Client: Which surface of the target does this antibody cover?

Consultant: It covers a mostly helical patch, with adjoining loops, on the bacterial UPF0235 protein GXZ75_10815. Charged and polar side chains lie beside hydrophobic ones there. All the structures and binding outcomes we discuss come from a model, and none is measured.

Client: The target sequence is: MSVINISEKDGKVTFKVKVQPRASKNELAGILGDEVKIRITAPPVDGEANKGVIRFFADLFQVPKAAVTIVSGLSSRSKTVEISGVNTSEVLKVLKK

The starting antibody Fv is: VH: QITLKESGPTLVKPTQTLTLTCSFSGFSLSTDGVGVGWIRQPPGKALEWLALITYFDIKWHTTSLKTRLTISKDTSKNQVVLTMTNMDPVDTATYYCARVLANDDTGNRSIDIWGQGTTVTVSS VL: ELVLTQPPSVSAAPGQKVTISCSGSSSLMGRNRLSWYQQLPGTAPKLLIYDNNQRPSGIPDRFSGSKSGTSATLGITGLQTGDEADYYCGTGMFLLKPGVFGGGTELTVL

In silico complex, binder last:
Amino acid sequence: MSVINISEKDGKVTFKVKVQPRASKNELAGILGDEVKIRITAPPVDGEANKGVIRFFADLFQVPKAAVTIVSGLSSRSKTVEISGVNTSEVLKVLKK
Amino acid sequence: QITLKESGPTLVKPTQTLTLTCSFSGFSLSTDGVGVGWIRQPPGKALEWLALITYFDIKWHTTSLKTRLTISKDTSKNQVVLTMTNMDPVDTATYYCARVLANDDTGNRSIDIWGQGTTVTVSS
Amino acid sequence: ELVLTQPPSVSAAPGQKVTISCSGSSSLMGRNRLSWYQQLPGTAPKLLIYDNNQRPSGIPDRFSGSKSGTSATLGITGLQTGDEADYYCGTGMFLLKPGVFGGGTELTVL
Repeated sequence: MSVINISEKDGKVTFKVKVQPRASKNELAGILGDEVKIRITAPPVDGEANKGVIRFFADLFQVPKAAVTIVSGLSSRSKTVEISGVNTSEVLKVLKK
Repeated sequence: QITLKESGPTLVKPTQTLTLTCSFSGFSLSTDGVGVGWIRQPPGKALEWLALITYFDIKWHTTSLKTRLTISKDTSKNQVVLTMTNMDPVDTATYYCARVLANDDTGNRSIDIWGQGTTVTVSS
Repeated sequence: ELVLTQPPSVSAAPGQKVTISCSGSSSLMGRNRLSWYQQLPGTAPKLLIYDNNQRPSGIPDRFSGSKSGTSATLGITGLQTGDEADYYCGTGMFLLKPGVFGGGTELTVL
């Protein structure tokens, strides 16, 4: 049973992400445990992978790149992502598609 | 100079599948914030969004037609393809492809350049 | 319900000013930026105004846009017979919600 670990505080929504870098395309890849899995084309070096994650969610949620922050896991494939200017209901509706 | 051009059949029979190709020049779908969308307009009626595909592979399809629409891209050929299954006479319309840009400051997407359109008639 | 409402038609004499309204719910209008499109008879739409009030290169400053609350307005001054067209307001897409077009307004220059 998959239940996304998602929380909301001060107009910001936070959830866990599992990242597969160097993929053939950028995509949502489902929910694994309590994490949202994504594939990104960026190489598996931390700076490039992190830029790819930010660009992916900015594009997906149609928010500025500045509204997307990796708040933990900068050197890990398991990251915590925070998005400003959205609410939990909006995020879940997009992520579960 | 930025251009988009729609191509495909102009006459389709009911139940057939329509495939339309958008060929564009003067920009690349590999550029951040860029997308290509499809909009249609039945004769004498308002514009209707159909689908969108972005640089970062995000796809959107209008809810009412989601099961009938497929959108794909070939970045190396500067092409986007729309497929619409089970065509019906009510789908008779002019079909437009268009460039869609995301605003870097807001993330909102809007259409800035339209193709000239192709008229598709669905008739027995 | 995601609907943008425009008057079906407006008219004015050459040289005069006309405004075209576009309204929607607060949820639709709140975070969306409005665009305006001109569709001359028999042609594809053309972008006139984006981001509520910005003109692309090549659009004369007699075309203007504004947005406040749940309402947006396209203003056209110095009307010319060549301005006879259908005018559509439209939102972009936001959070994978559909972009919405208004029903269109037919401008007649008499």

How do they meet?

Consultant: Numbering runs sequentially along each chain. Heavy-chain CDR-H2 lies against target Asn26, Arg55, Phe56, Asp59 and Leu60, while heavy-chain Asp32 pairs with target Arg55 and heavy-chain Arg109 with target Asp59. The light-chain loops cover target Phe61, Gln62, Gly85, Val86, Glu90 and Val94.

Client: Does light-chain Arg31→Thr give the target a stronger predicted partner than the starting design?

Consultant: No, a weaker one is predicted. This CDR-L1 arginine hydrogen-bonds to the backbone of target Gly85, whereas threonine, probably too short, makes no lasting contact. Heavy-chain Thr54 and Ile58 also lose contacts with target Asp59.

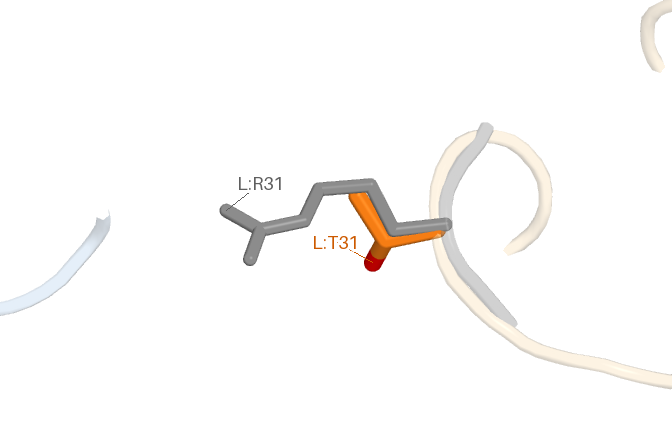
Light-chain Arg31→Thr, with the old side chain gray and the new one orange; target residues, blue in close-ups, are too distant to appear here. These views use one predicted model apiece and draw its polar contacts as dashes; the text goes by what most predictions agree on, which may be fewer bonds.

Client: Is modelled binding enhanced by combining heavy-chain Thr106→Val with light-chain Met93→Gln and Leu95→Arg?

Consultant: No, it is predicted to be greatly diminished. Leu95 in CDR-L3 normally nestles against target Phe61, Val86, Glu90 and Val94, while the other two residues only graze the target. The variant cannot be placed reliably, so its contacts are unknown. A charge in that largely hydrophobic patch is a plausible cause, though this combination cannot isolate it.

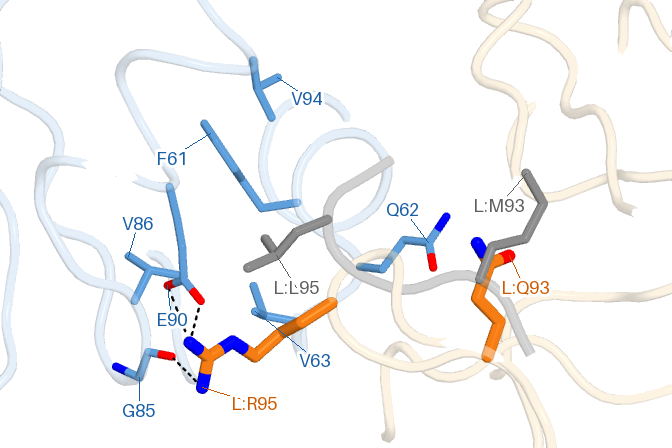
Light-chain Leu95→Arg and Met93→Gln, with target Phe61, Gln62, Val86, Glu90 and Val94.

Client: Do heavy-chain Asp57→Ser, Ile58→Val and Arg109→Gln compromise recognition of the target?

Consultant: Yes, predicted recognition is compromised. In CDR-H2, serine drops a faint contact with target Lys25 and Asn26, and valine preserves the packing against target Asp59 and Leu60. In CDR-H3, glutamine hydrogen-bonds to target Gln62 but gives up arginine's salt bridge and hydrogen bond with Asp59. That loss may dominate, despite a new backbone hydrogen bond between light-chain Leu95 and target Phe61.

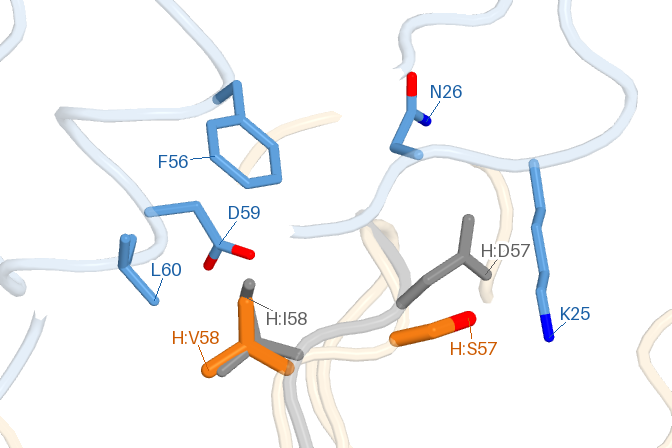
Heavy-chain Ile58→Val and Asp57→Ser, with target Lys25, Asn26, Phe56, Asp59 and Leu60.

Client: True or false: compared with the starting design, light-chain Arg31→Phe changes predicted binding very little.

Consultant: False; computed binding deteriorates. The ring only brushes target Glu90 and cannot supply the hydrogen bond to Gly85. Bulk alone seems a poor substitute for arginine's polar tip.

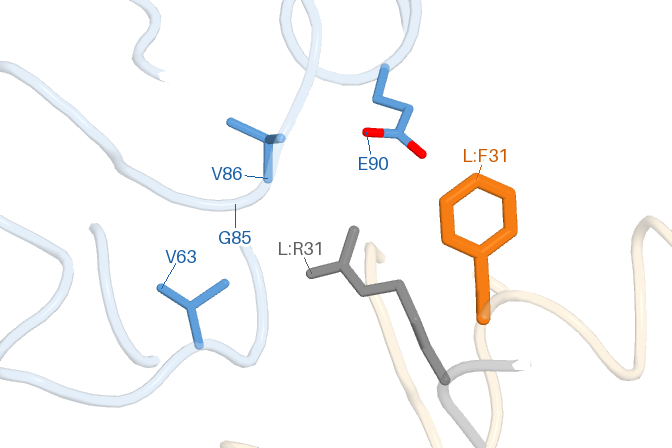
Light-chain Arg31→Phe, with target Val63, Gly85, Val86 and Glu90.

Client: Would the heavy-chain Phe56→Glu variant be expected to bind less well?

Consultant: Yes, less well in the model, so the starting design stays. This CDR-H2 ring rests against target Asn26, Arg55, Phe56 and Asp59. No dependable structure emerges with glutamate, but it plausibly sacrifices nonpolar packing and brings a negative charge near target Asp59.

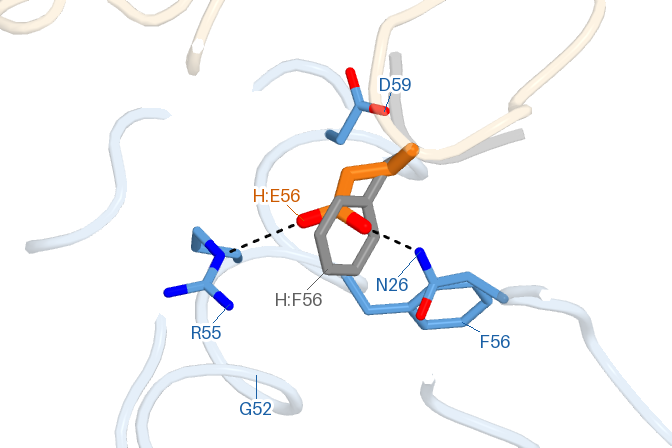
Heavy-chain Phe56→Glu, with target Asn26, Gly52, Arg55, Phe56 and Asp59.

Client: Does heavy-chain Trp60→Arg, together with light-chain Asn32→Gln and Met93→Gly, give the target a stronger predicted partner?

Consultant: Yes, a stronger partner is predicted, and this becomes the best design so far. Where methionine only skims target Gln62, Gly93 hydrogen-bonds to it through its backbone, perhaps because glycine lets CDR-L3 adjust. Heavy-chain Arg109 also gains a hydrogen bond to that glutamine. Arg60 in CDR-H2 just reaches target Leu60, whereas the old tryptophan and both residues at light-chain position 32 lack stable contacts. Heavy-chain Lys66 comes near the like-charged target Lys97, a possible cost. Credit belongs to the three replacements together.

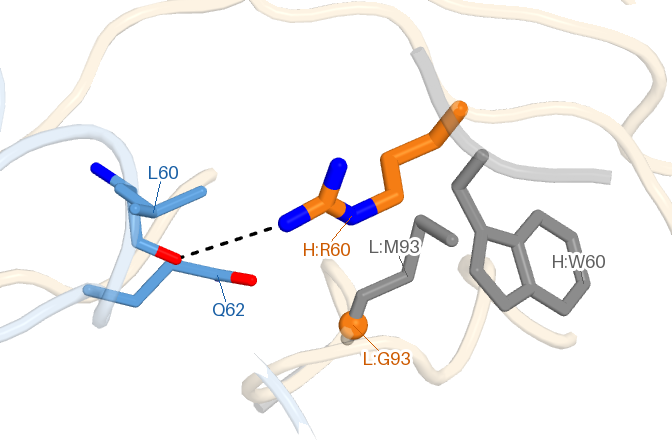
Light-chain Met93→Gly and heavy-chain Trp60→Arg, with target Leu60 and Gln62.

Client: On that background, is computed binding enhanced by light-chain Arg31→Gly?

Consultant: No, it is diminished in the prediction. Arginine here forms a salt bridge with target Glu90 as well as its bond to Gly85, and glycine keeps neither. Threonine, phenylalanine and glycine all fall short, suggesting a need for both reach and a hydrogen-bond donor.

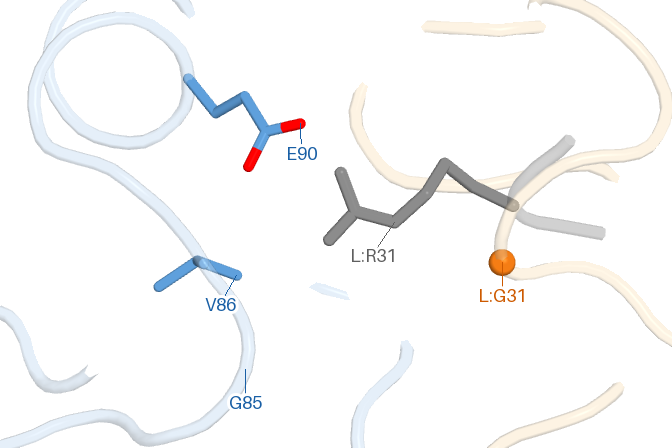
Light-chain Arg31→Gly, with target Gly85, Val86 and Glu90.

Client: Does heavy-chain Ala102→Ser compromise recognition?

Consultant: No, predicted recognition improves, and the serine is carried forward. Alanine at this CDR-H3 position has no persistent contact, while serine lightly touches target Asp59. Light-chain Phe94 also gains packing against target Gln62. A hydroxyl may suit these polar surroundings, but such modest changes do not fully explain the gain.

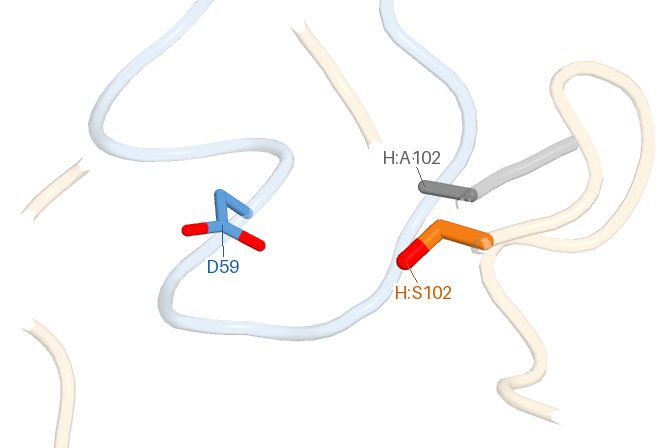
Heavy-chain Ala102→Ser, with target Asp59.

Client: True or false: compared with the best design so far, heavy-chain Phe56→Met changes predicted binding very little.

Consultant: False; modelled binding improves greatly, and methionine is kept. It lies against the same target residues as the ring: Asn26, Arg55, Phe56 and Asp59. The gains appear next door, where heavy-chain Tyr55 now packs against target Asp59 and heavy-chain Asp57 hydrogen-bonds to the backbone and side chain of target Asn26. Light-chain Phe94 loses its packing against target Gln62. A flexible side chain that stays nonpolar, unlike glutamate, may let CDR-H2 settle more closely.

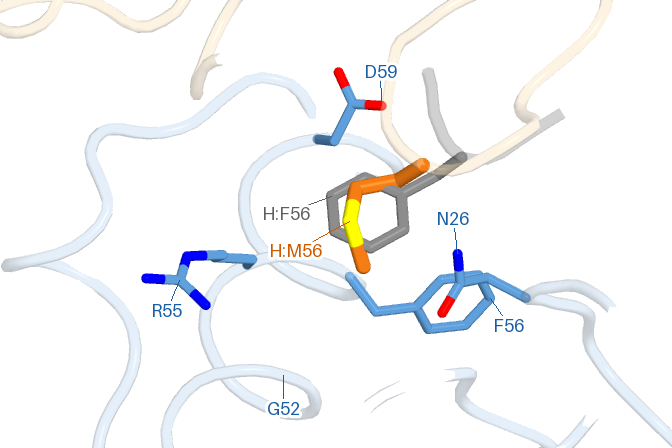
Heavy-chain Phe56→Met, with target Asn26, Gly52, Arg55, Phe56 and Asp59.

Client: Would the light-chain Gln54→Lys variant be expected to bind less well than that design?

Consultant: No, about as well by prediction, and it is not adopted. Neither side chain engages the target from this CDR-L2 position. A close approach of like charges, heavy-chain Arg60 and target Lys97, disappears without evident benefit.

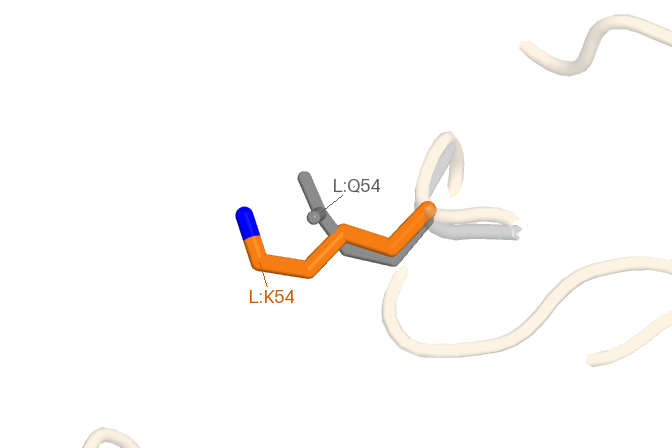
Light-chain Gln54→Lys, with no target residue near enough to be drawn.

Client: Does heavy-chain Arg109→Leu give the target a stronger predicted partner?

Consultant: No, the model gives a weaker one. Leucine loses the salt bridge to target Asp59 and the hydrogen bond to its backbone, and only grazes Gln62. Heavy-chain Arg60 gains a hydrogen bond to target Gln62, while light-chain Leu96 loses packing against target Lys93. This single replacement supports the idea that Asp59 favors a positive partner.

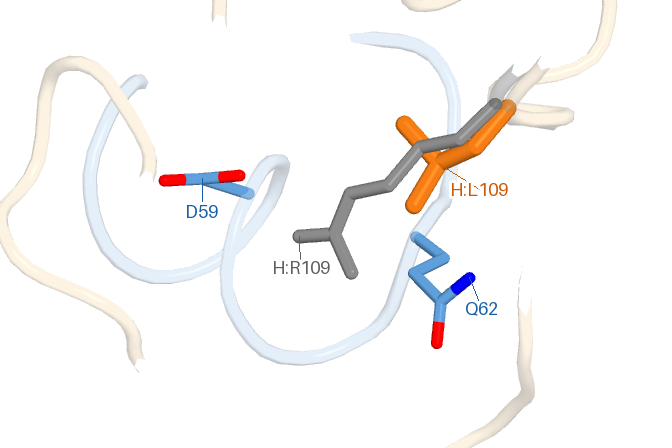
Heavy-chain Arg109→Leu, with target Asp59 and Gln62.

Client: Is modelled binding enhanced by heavy-chain Asp57→Asn, Arg60→Gln and Thr106→Ile?

Consultant: No, predicted binding is diminished. Asn57 keeps the hydrogen bond to the backbone of target Asn26 but loses the one to its side chain. Gln60 trades proximity to target Lys97 for a hydrogen bond to Gln62, and position 106 in CDR-H3 remains peripheral. Packing also lapses between heavy-chain Asp32 and target Arg55, and between light-chain Leu96 and target Lys93. The losses apparently outweigh the gains, but no replacement can be singled out.

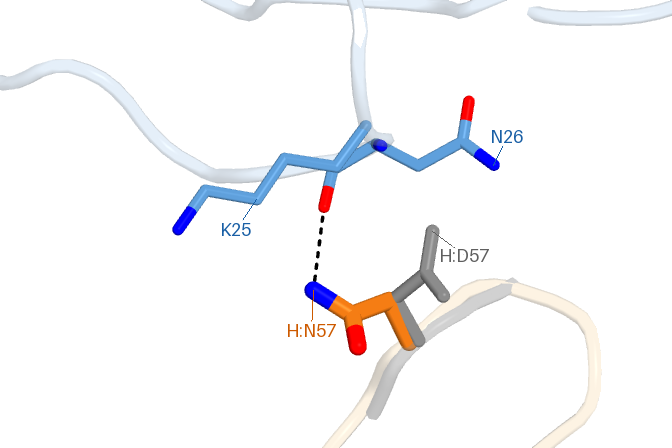
Heavy-chain Asp57→Asn, with target Lys25 and Asn26.

Client: Does light-chain Leu95→Trp compromise recognition?

Consultant: Yes, predicted recognition is severely compromised. Tryptophan still meets target Phe61 and Glu90 and adds Val86 and Val91, but it loses Val94 and the hydrogen bond from its own backbone to target Gln62. The large ring probably displaces the loop, so hydrophobicity alone seems insufficient.

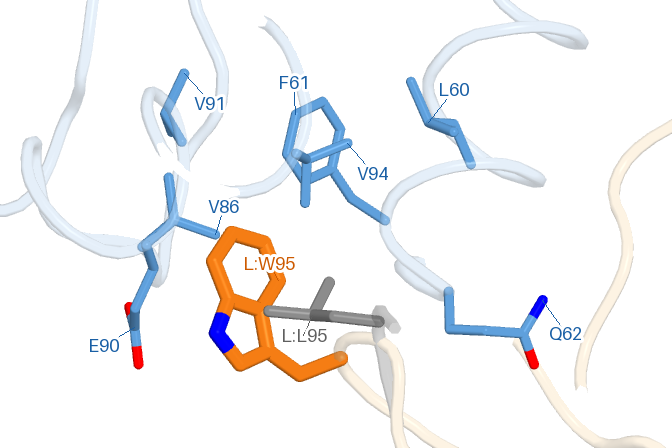
Light-chain Leu95→Trp, with target Phe61, Gln62, Val86, Glu90, Val91 and Val94.

Client: True or false: light-chain Pro56→Ala changes predicted binding very little.

Consultant: True, according to the model. Neither residue makes a sustained target contact from this part of CDR-L2, and proline stays.

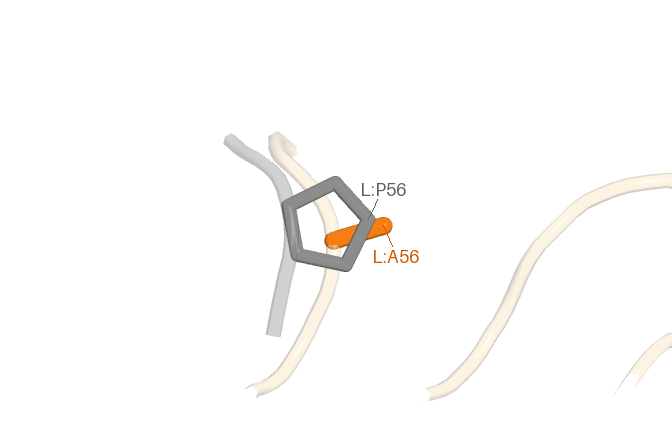
Light-chain Pro56→Ala, with no target residue close enough to show.

Client: Would the light-chain Phe94→Glu variant be expected to bind less well than the best design so far?

Consultant: No, it is predicted to bind about as well, and it is not kept. In the current design this CDR-L3 ring only skims target Phe61, Gln62, Val86 and Glu90, so there is probably little to lose; glutamate just brushes Gln62. New hydrogen bonds from heavy-chain Arg60 and Asp104 to the backbones of target Leu60 and Lys65, respectively, bring no net gain.

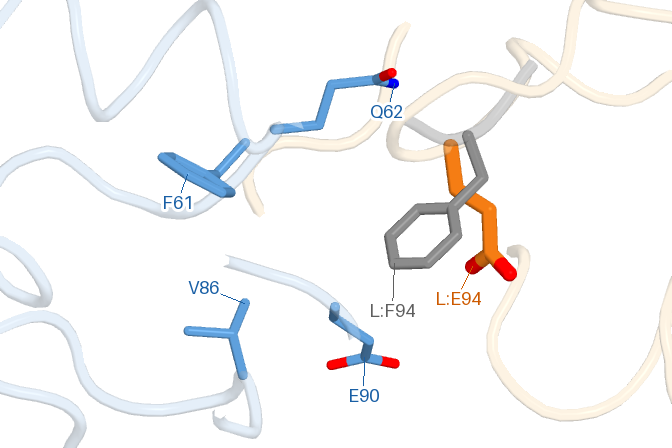
Light-chain Phe94→Glu, with target Phe61, Gln62, Val86 and Glu90.

Client: Do heavy-chain Asp57→Arg and Asp104→Ser, with light-chain Leu95→Phe, give the target a stronger predicted partner?

Consultant: No, a far weaker one is predicted. Arg57 forfeits the hydrogen bonds to target Asn26 and merely grazes the like-charged Lys25. Phe95 keeps its backbone bond to target Gln62 but, like tryptophan, loses Val94. Position 104 in CDR-H3 stays marginal, and light-chain Leu96 loses packing against target Lys97. Either of the bulkier replacements, or both, could be responsible.

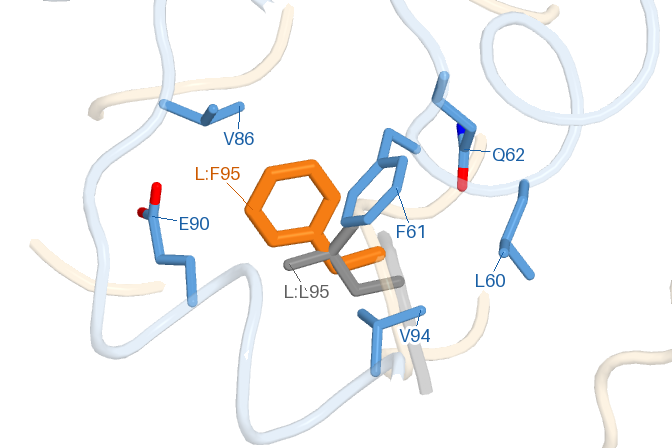
Light-chain Leu95→Phe, with target Leu60, Phe61, Gln62, Val86, Glu90 and Val94.

Client: Which design is best overall?

Consultant: The one carrying heavy-chain Phe56→Met, Trp60→Arg and Ala102→Ser with light-chain Asn32→Gln and Met93→Gly. It is predicted to bind far better than the start, and its interface is modelled with confidence.

Its sequence is: VH: QITLKESGPTLVKPTQTLTLTCSFSGFSLSTDGVGVGWIRQPPGKALEWLALITYMDIKRHTTSLKTRLTISKDTSKNQVVLTMTNMDPVDTATYYCARVLSNDDTGNRSIDIWGQGTTVTVSS VL: ELVLTQPPSVSAAPGQKVTISCSGSSSLMGRQRLSWYQQLPGTAPKLLIYDNNQRPSGIPDRFSGSKSGTSATLGITGLQTGDEADYYCGTGGFLLKPGVFGGGTELTVL

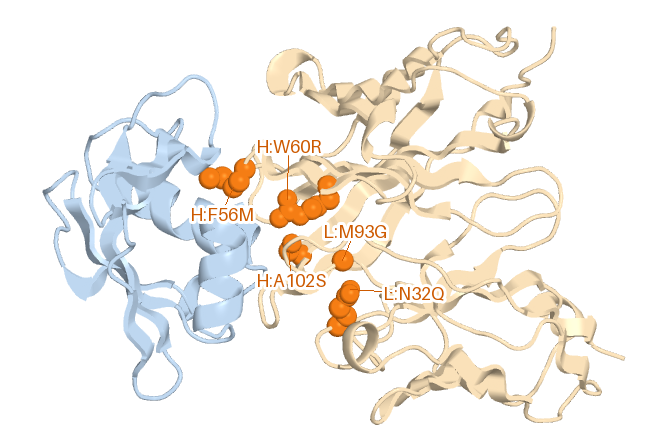
The whole final complex, with the target pale blue, the binder pale orange and side chains that differ from the start as orange spheres.

Client: What does this target want from a binder?

Consultant: Around target Arg55, Phe56 and Asp59, the predictions favor flexible, nonpolar methionine at heavy-chain position 56, with heavy-chain Asp57 beside it bonding to target Asn26. They favor long, positive hydrogen-bond donors near the acidic residues: heavy-chain Arg109 for target Asp59, and light-chain Arg31 for target Glu90 and the Gly85 backbone. Leucine at light-chain position 95 suits the patch around target Phe61 and Val94. Serine is preferred to alanine at heavy-chain position 102, and light-chain Gly93 offers its backbone to target Gln62, though its benefit is seen only in combination.

The predictions argue against removing either of those arginines, placing an acid at heavy-chain position 56, or crowding light-chain position 95 with tryptophan. Arginine and phenylalanine there are also suspect, on the evidence of combined replacements. The changes at light-chain positions 54, 56 and 94, which have little or no target contact, offer no predicted advantage.